User: The target is a PqqD family protein from Prevotellaceae.

Target sequence: MKIKDIFEEELIGTDKVMVSLDNNVLNGIVRANETASYIISCLKQDTTEDNIVFSICEKYNVDIELARKGVVKILSQLRELNLLEE

Starting binder sequence: NDEELVEEVKKRPFIFFPKEEGKEVTIRALRAVARRFGASKETIEAKKKVKPLENIRKLAKVFVLAMKILEVAETEEEREKYLNEIAEVLGL

This is the structural model for those sequences.
Amino acid sequence: MKIKDIFEEELIGTDKVMVSLDNNVLNGIVRANETASYIISCLKQDTTEDNIVFSICEKYNVDIELARKGVVKILSQLRELNLLEE
Amino acid sequence: NDEELVEEVKKRPFIFFPKEEGKEVTIRALRAVARRFGASKETIEAKKKVKPLENIRKLAKVFVLAMKILEVAETEEEREKYLNEIAEVLGL
């Protein structure tokens, strides 16, 4: 799975703001906090849910069940917006 | 109120603003800037000039700059810089 390459990105501190350059896919603005931004950065290359979960566990020293719950929620939101290539 | 909306935007891990909601949030952010740091002519004029915000890239840029003023700018110089950039985007 990989995020669609349709965004222009800016930072607000550790948060990411993404604007869609393709109105047919998405007409609006996304804002992601630090953790969601990190998950999105992992999706810039083809990857898997498991690989993202493991990266979160290493980066934040959190339990794998908590990391998976957070990752699954972000992936669900990206799928709902039609932003993933799978 | 405008500052409540700004604080709610900061709390959410992931949020999507459709273009029309993005315009409203951006205008509210500009109002919060004016209230918190005093009304500046550039900020007041920006609130009155909504036509450039029909462009999604300009909208996103103004939103980011307004939120930087509210969230990350630590000095008056930084705030003034971002206000000047907002004025440039809006053609002021």
């Amino acid at each position: 799975m990989k995020i669609k390459d349709i965004f222009e990105e800016e930072l607000i501190g550790t948060d990411k703001v993404m604007v869609s350059l393709d109105n047919n896919v998405l007409n609006g603005i996304v804002r992601a906090n630090e953790t969601a931004s990190y998950i999105i950065s992992c999706l810039k290359q083809d990857t898997t849910e498991d690989n993202i979960v493991f990266s979160i566990c290493e980066k934040y020293n959190v339990d794998i069940e908590l990391a998976r719950k957070g990752v699954v929620k972000i992936l669900s939101q990206l799928r709902e917006l039609n932003l993933l290539e799978e | 109120n405008d500052e409540e909306l700004v604080e709610e935007v900061k709390k959410r891990p992931f949020i999507f603003f459709p273009k029309e909601e993005g315009k409203e949030v951006t205008i509210r952010a500009l109002r919060a800037v004016a209230r918190r740091f005093g009304a500046s002519k550039e900020t007041i004029e920006a609130k009155k000039k909504v036509k450039p915000l029909e462009n999604i890239r300009k909208l996103a840029k103004v939103f980011v700059l307004a939120m930087k003023i509210l969230e990350v700018a630590e000095t008056e110089e930084e705030r003034e810089k971002y206000l000047n950039e907002i004025a440039e985007v809006l053609g002021l």

Advisor: All structures and outcomes here are computed predictions, and none has been confirmed by experiment.

User: What happens if the binder gets P to I at position 13, F to V at 14 and K to M at 68?

Advisor: Predicted affinity decreases sharply. In the parent, P13 forms a backbone hydrogen bond with target N33, strand residue F14 rests against target V30, Q77, L78 and L81, and helical K68 touches target I12. The candidate cannot be placed reliably. Valine may underfill the greasy site around F14, but no swap is isolated.

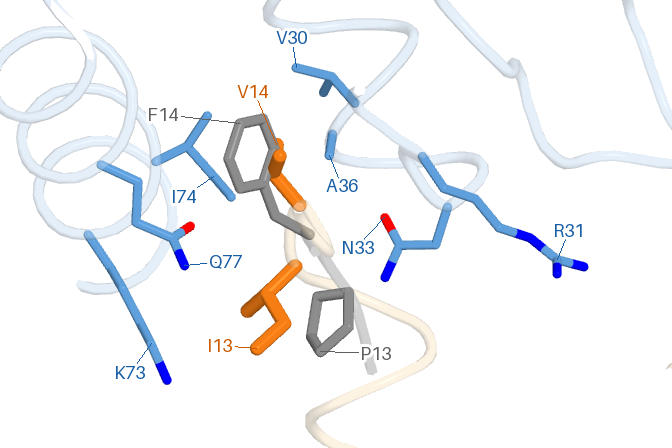
Binder swaps F14V and P13I near target V30, N33 and Q77, with old side chains gray, new ones orange and target residues blue. Only one of the repeated predictions is pictured each time, with dashes for its possible hydrogen bonds; the discussion ignores those that don't recur across predictions.

User: How about I to V at position 15 and K to S at 19?

Advisor: This candidate is expected to be a much weaker binder. V15 keeps the strand's backbone hydrogen bond to target R31. S19, at the start of the second helix, keeps its backbone bond to target N27 and trades lysine's packing there for another hydrogen bond. Such modest changes do not readily explain the drop.

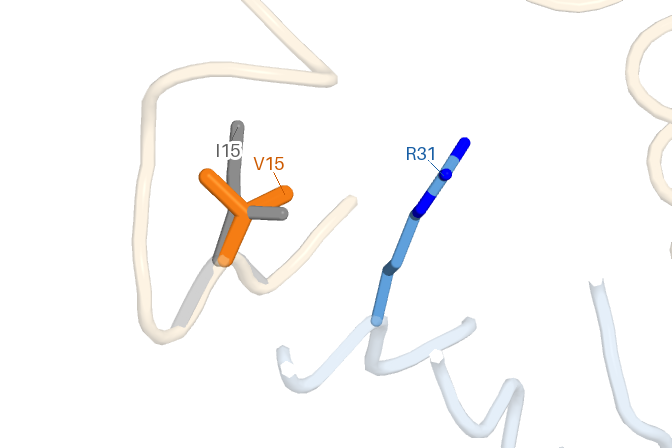
Binder swap I15V beside target R31.

User: And I to A at position 15, with P to S at 18?

Advisor: Predicted affinity is essentially unchanged, so the parent stays. A15 still bonds to the backbone of target R31, and S18, like the proline, only grazes target N27 and G28. A large side chain at 15 seems dispensable here, which casts suspicion on S19 in the previous candidate.

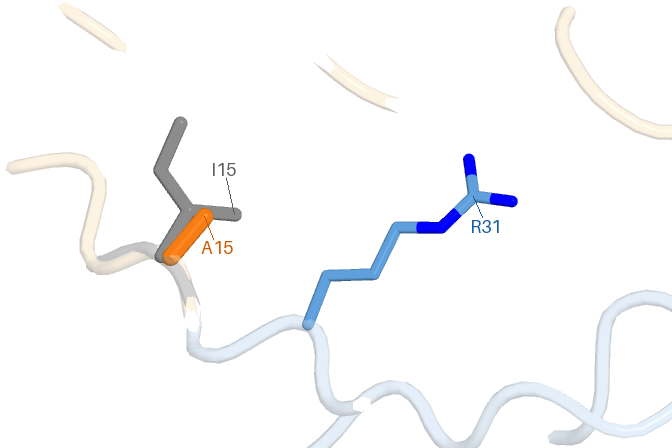
Binder swap I15A next to target R31.

User: What does F to Y at both positions 14 and 16 do?

Advisor: The pair is predicted to diminish binding. Y14 gains target A32 and a hydrogen bond to the backbone of Q77, but loses L78. Y16 keeps phenylalanine's contacts with target L26, G28 and L81. The hydroxyl at 14 may shift the ring away from a favorable nonpolar seat.

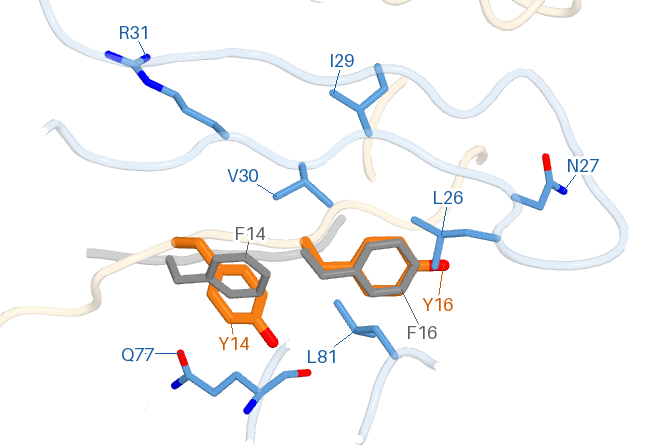
Binder swaps F14Y and F16Y among target L26, V30, Q77 and L81.

User: What about P to E at position 13, K to F at 19 and F to Y at 37?

Advisor: Predicted affinity increases, and this candidate becomes the parent. Loop residue E13 keeps the backbone bond to target N33, adds packing against K73 and I74, and forms a salt bridge with K73. F19 meets target N27 as lysine did, while position 37 has no lasting target contact before or after. The new charge pair is a plausible cause, though the three swaps share the result.

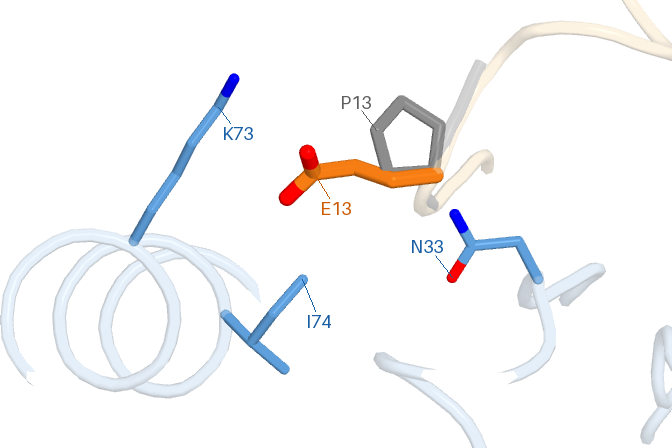
Binder swap P13E with target N33, K73 and I74.

User: From there, what comes of F to I at position 17, F to L at 19 and A to L at 60?

Advisor: The result is expected to be a weaker binder. I17 and L19 preserve the backbone bonds to target I29 and N27. In the fourth helix, A60 sits against target V19 and I29, whereas leucine leaves I29 and reaches E8, E9, E10 and V17. Binder F63 also moves from target R31 to I29, suggesting that the extra bulk displaces the helix.

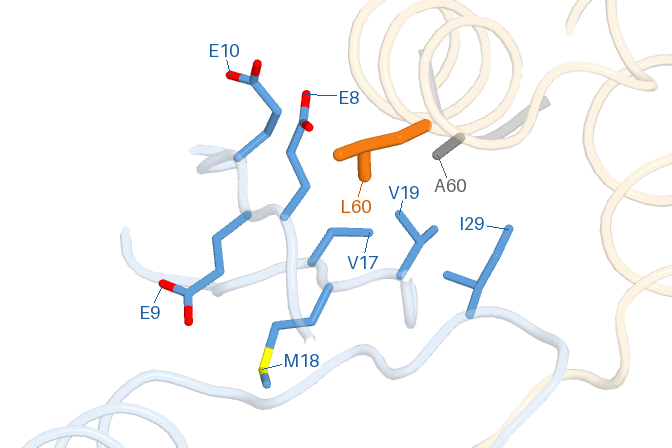
Binder swap A60L near target E8, E10, V17, V19 and I29.

User: Suppose the swaps are V to E at position 9, I to D at 15 and V to Q at 72.

Advisor: Predicted affinity falls steeply. In the parent, helical V9 leans on target R31, I15 bonds to that residue's backbone, and V72 covers target I12. No dependable binding arrangement emerges for the candidate. All three swaps make nonpolar side chains polar, and aspartate also favors strands poorly, so packing or folding may suffer.

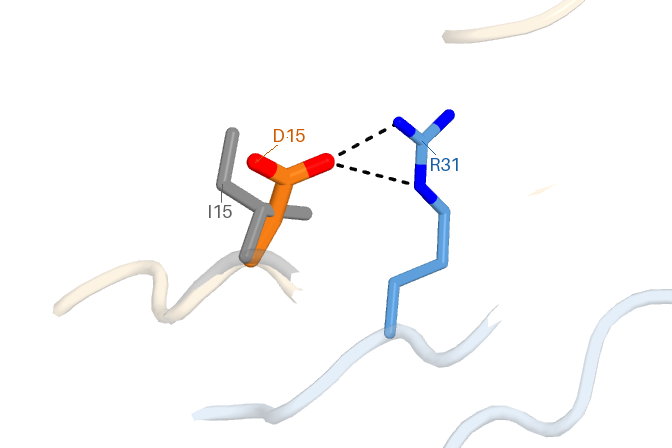
Binder swap I15D alongside target R31.

User: How does F to I at position 14 fare with A to F at 60?

Advisor: Together they are predicted to diminish binding. I14 keeps target Q77 and L78 and gains A36 and a hydrogen bond to Q77, but gives up V30 and L81. F60 spreads across target E8 to E10 and V17 to V19, while binder K68 loses target I12. Too little bulk at 14 or too much at 60 could be responsible.

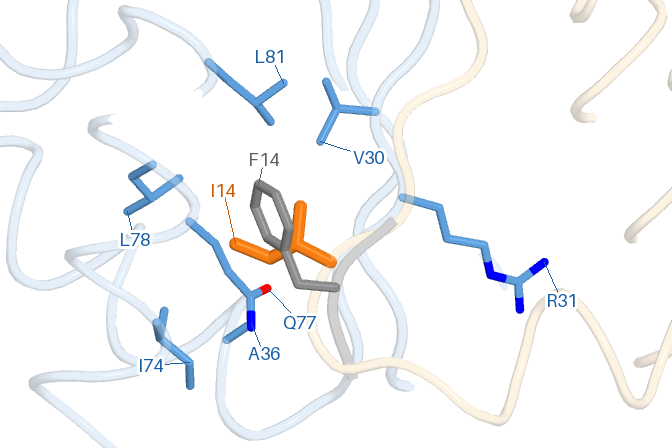
Binder swap F14I among target V30, A36, Q77, L78 and L81.

User: What about E to R at position 13 and A to M at 60?

Advisor: Predicted affinity decreases. R13 keeps the backbone bond to target N33 and touches I74, but the salt bridge with K73 is gone, as both side chains are now positive. M60 leaves target I29 and extends toward E8 and E10, much as leucine does. Even a flexible chain may be too large there.

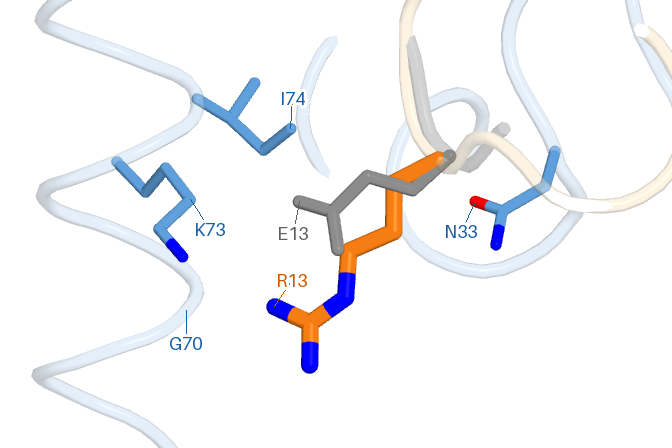
Binder swap E13R near target N33, K73 and I74.

User: And E to I at position 13 with F to M at 16?

Advisor: This is expected to be a far weaker binder. Isoleucine cannot replace glutamate's charge pairing with target K73, and methionine lacks the flat ring that lies on target L26, G28 and L81. The modelled placement is too uncertain to reveal new contacts. Both candidates containing I13 share that problem, so it is a suspect.

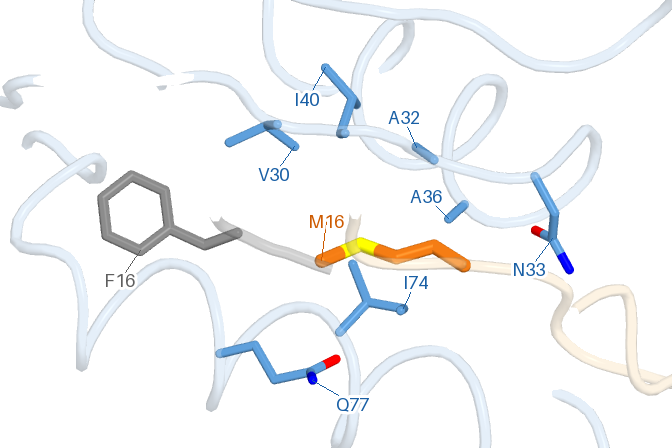
Binder swap F16M, overlaid on the parent's pose, with target V30, A32, A36 and I40.

User: What follows from A to V at position 32 and N to D at 55?

Advisor: These swaps are predicted to boost binding, and both carry forward into the new parent. Neither position touches the target consistently, before or after, so contacts do not explain the gain. V32 might improve packing around the binder's second helix, or loop residue D55 might cap the start of the fourth, but both ideas are conjecture.

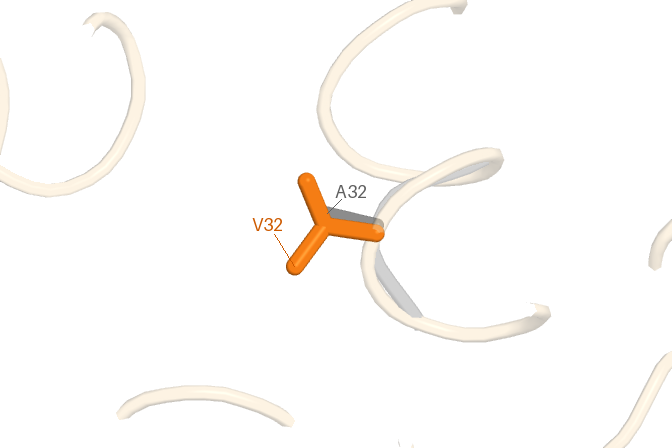
Binder swap A32V, with no target residue close enough to be drawn.

User: Next, F to L at position 17 and K to R at 68?

Advisor: Predicted affinity holds about level, and the parent is retained. L17 keeps the backbone bond to target I29. R68 still touches target I12 and adds a salt bridge with E10 and a hydrogen bond to the backbone of L11, while binder V9 loses target R31. The new polar contacts may merely repay the cost of displacing water.

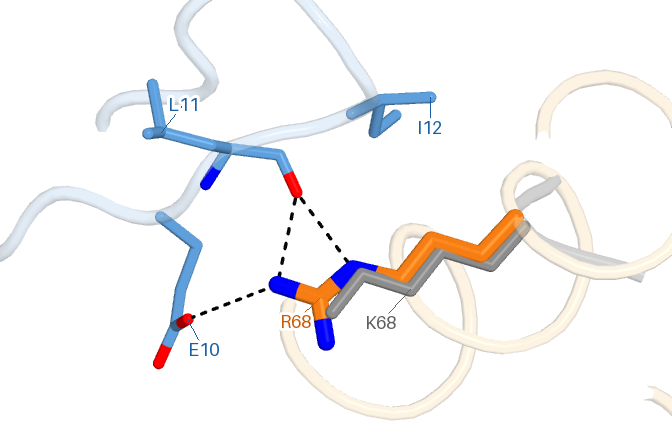
Binder swap K68R beside target E10, L11 and I12.

User: What if F becomes S at position 14, P becomes S at 18 and F becomes T at 19?

Advisor: A large decrease in affinity is predicted. F14 in this parent contacts target V30, I40, Q77, L78 and L81, whereas serine offers just a hydrogen bond to Q77. T19 replaces packing on target N27 with a hydrogen bond, and S18 remains peripheral. Emptying the hydrophobic site is a likely cause, though T19 may contribute, since it resembles the earlier S19.

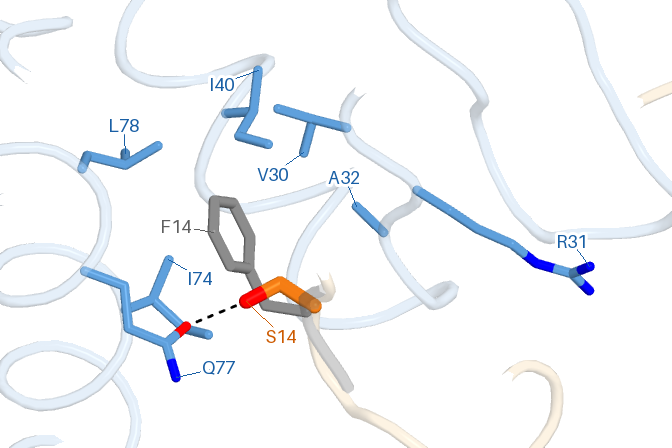
Binder swap F14S among target V30, I40, Q77 and L78.

User: How about F to Y at position 16, F to M at 17 and F to L at 63?

Advisor: The candidate is expected to bind about as well as the parent, which stays. Y16 keeps the ring's contacts and adds a hydrogen bond to the backbone of target N27. M17 adds packing to its backbone bond with target I29, and helical L63 shifts from target V17 and R31 to I29. Tolerance of Y16 here points toward Y14 as the liability in the earlier tyrosine pair.

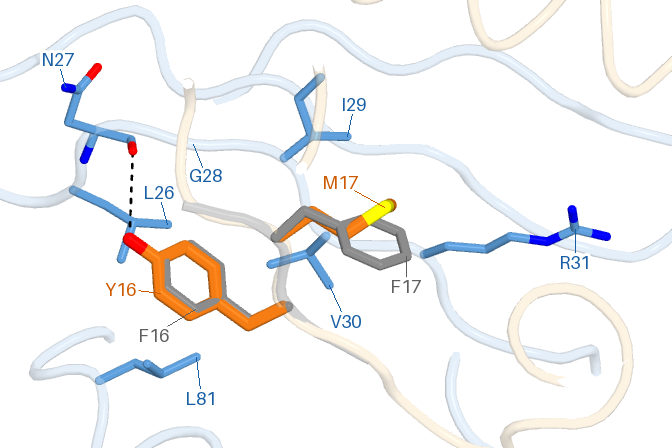
Binder swaps F16Y and F17M near target L26, N27, I29 and L81.

User: What is the effect of E to G at position 13 and F to K at 19?

Advisor: Predicted affinity goes down. G13 retains the backbone bond to target N33 but loses the packing on N33 and I74 and the salt bridge with K73. K19, the original residue, contacts target N27 just as phenylalanine does. The visible losses are at 13, where glycine may also loosen the loop.

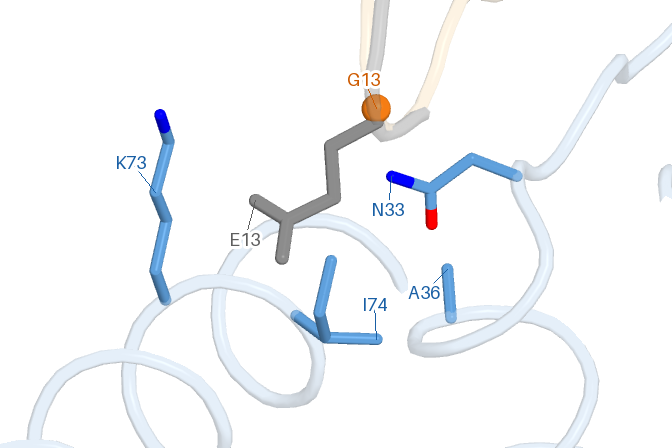
Binder swap E13G with target N33, K73 and I74.

User: And R to E at position 12, E to D at 13 and E to A at 71?

Advisor: That combination is predicted to diminish binding. Loop position 12 goes from brushing target N33 to a hydrogen bond with R31. D13 keeps the salt bridge with target K73, but the shorter chain no longer packs on N33 or I74. Helical A71 escapes the like charge of target D15, yet loses contact with I12 and a salt bridge with R31. Keeping the charge pair at 13 is apparently not enough.

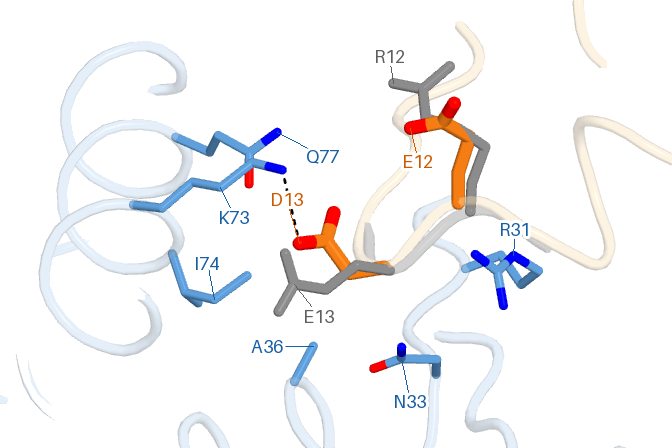
Binder swaps E13D and R12E near target R31, N33, K73 and I74.

User: What about F to Y at position 14, I to G at 15 and F to W at 19?

Advisor: A much weaker binder is expected. Y14 keeps most of phenylalanine's neighbors, exchanging target I40 for I74. G15 and W19 hold their backbone bonds to target R31 and N27 but no longer pack against them. Glycine may make the strand too flexible in a way alanine does not, though its share is unknown.

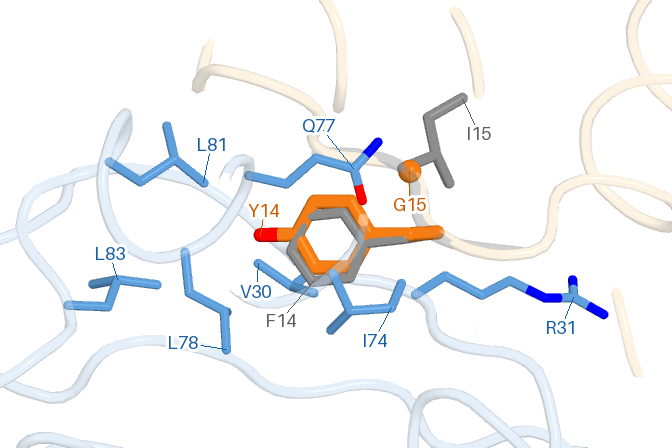
Binder swaps F14Y and I15G near target V30, R31, I74 and L78.

User: And V to D at position 9 with I to Y at 15?

Advisor: Predicted affinity drops substantially. D9 loses valine's contact with target R31 and forms no steady salt bridge in return. Y15 keeps the backbone bond to R31 but loses the packing, and binder K68 lets go of target I12. The surroundings of R31 may favor compact nonpolar side chains despite its charge.

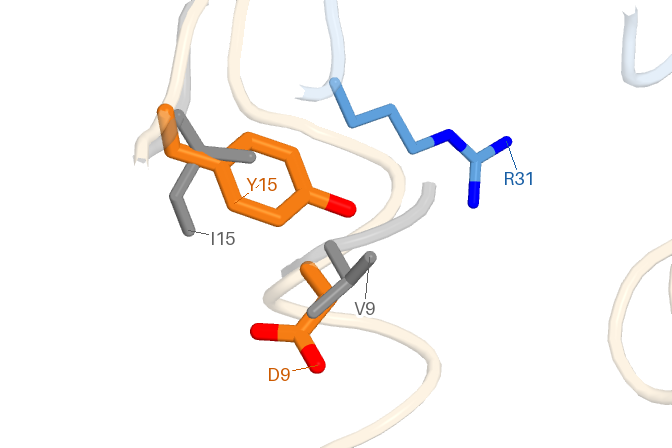
Binder swaps I15Y and V9D around target R31.

User: Which design comes out best overall?

Advisor: It is the parent carrying P to E at position 13, K to F at 19, A to V at 32, F to Y at 37 and N to D at 55. It is expected to be a much stronger binder than the start, and its interface is modelled with confidence.

Final sequence: NDEELVEEVKKREFIFFPFEEGKEVTIRALRVVARRYGASKETIEAKKKVKPLEDIRKLAKVFVLAMKILEVAETEEEREKYLNEIAEVLGL

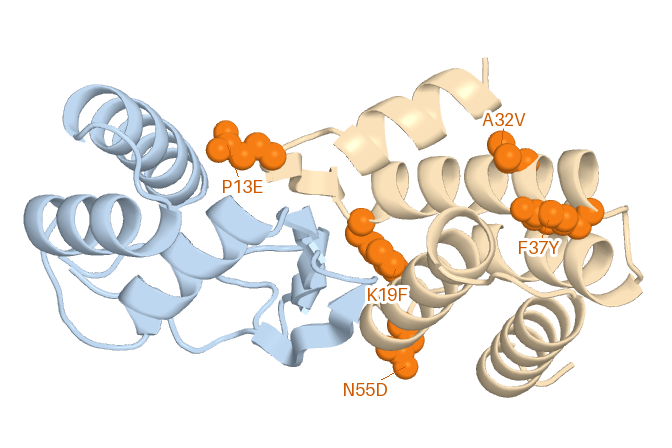
The final complex, with the target pale blue, the binder pale orange and side chains that differ from the start as orange spheres.

User: So what does this target want from a binder?

Advisor: The predictions favor a strand and its flanking residues pairing with the target's backbone, with binder positions 13, 15, 17 and 19 bonding to target N33, R31, I29 and N27. Along it, they favor glutamate at 13 to reach target K73 and I74, phenylalanine at 14 for the hydrophobic site around V30 and L78, an aromatic ring at 16, isoleucine or alanine at 15, and phenylalanine at 19. Position 17 accepts leucine or methionine too.

The binder's fourth helix supplies the other face. There, the favored design keeps a small A60 against target V19 and I29, surrounded by nonpolar I56, L59, F63 and V64. M67 and V72 cover target I12, while R57 and E71 form salt bridges with target E8 and R31. Away from the interface, V32 and D55 are favored as a pair.

Because the swaps come in groups, the cautions are inferences. The predictions argue against bulk at 60, smaller or more polar residues at 14, acids at 9, glycine, aspartate or tyrosine at 15, and trading nonpolar packing for an extra hydrogen bond.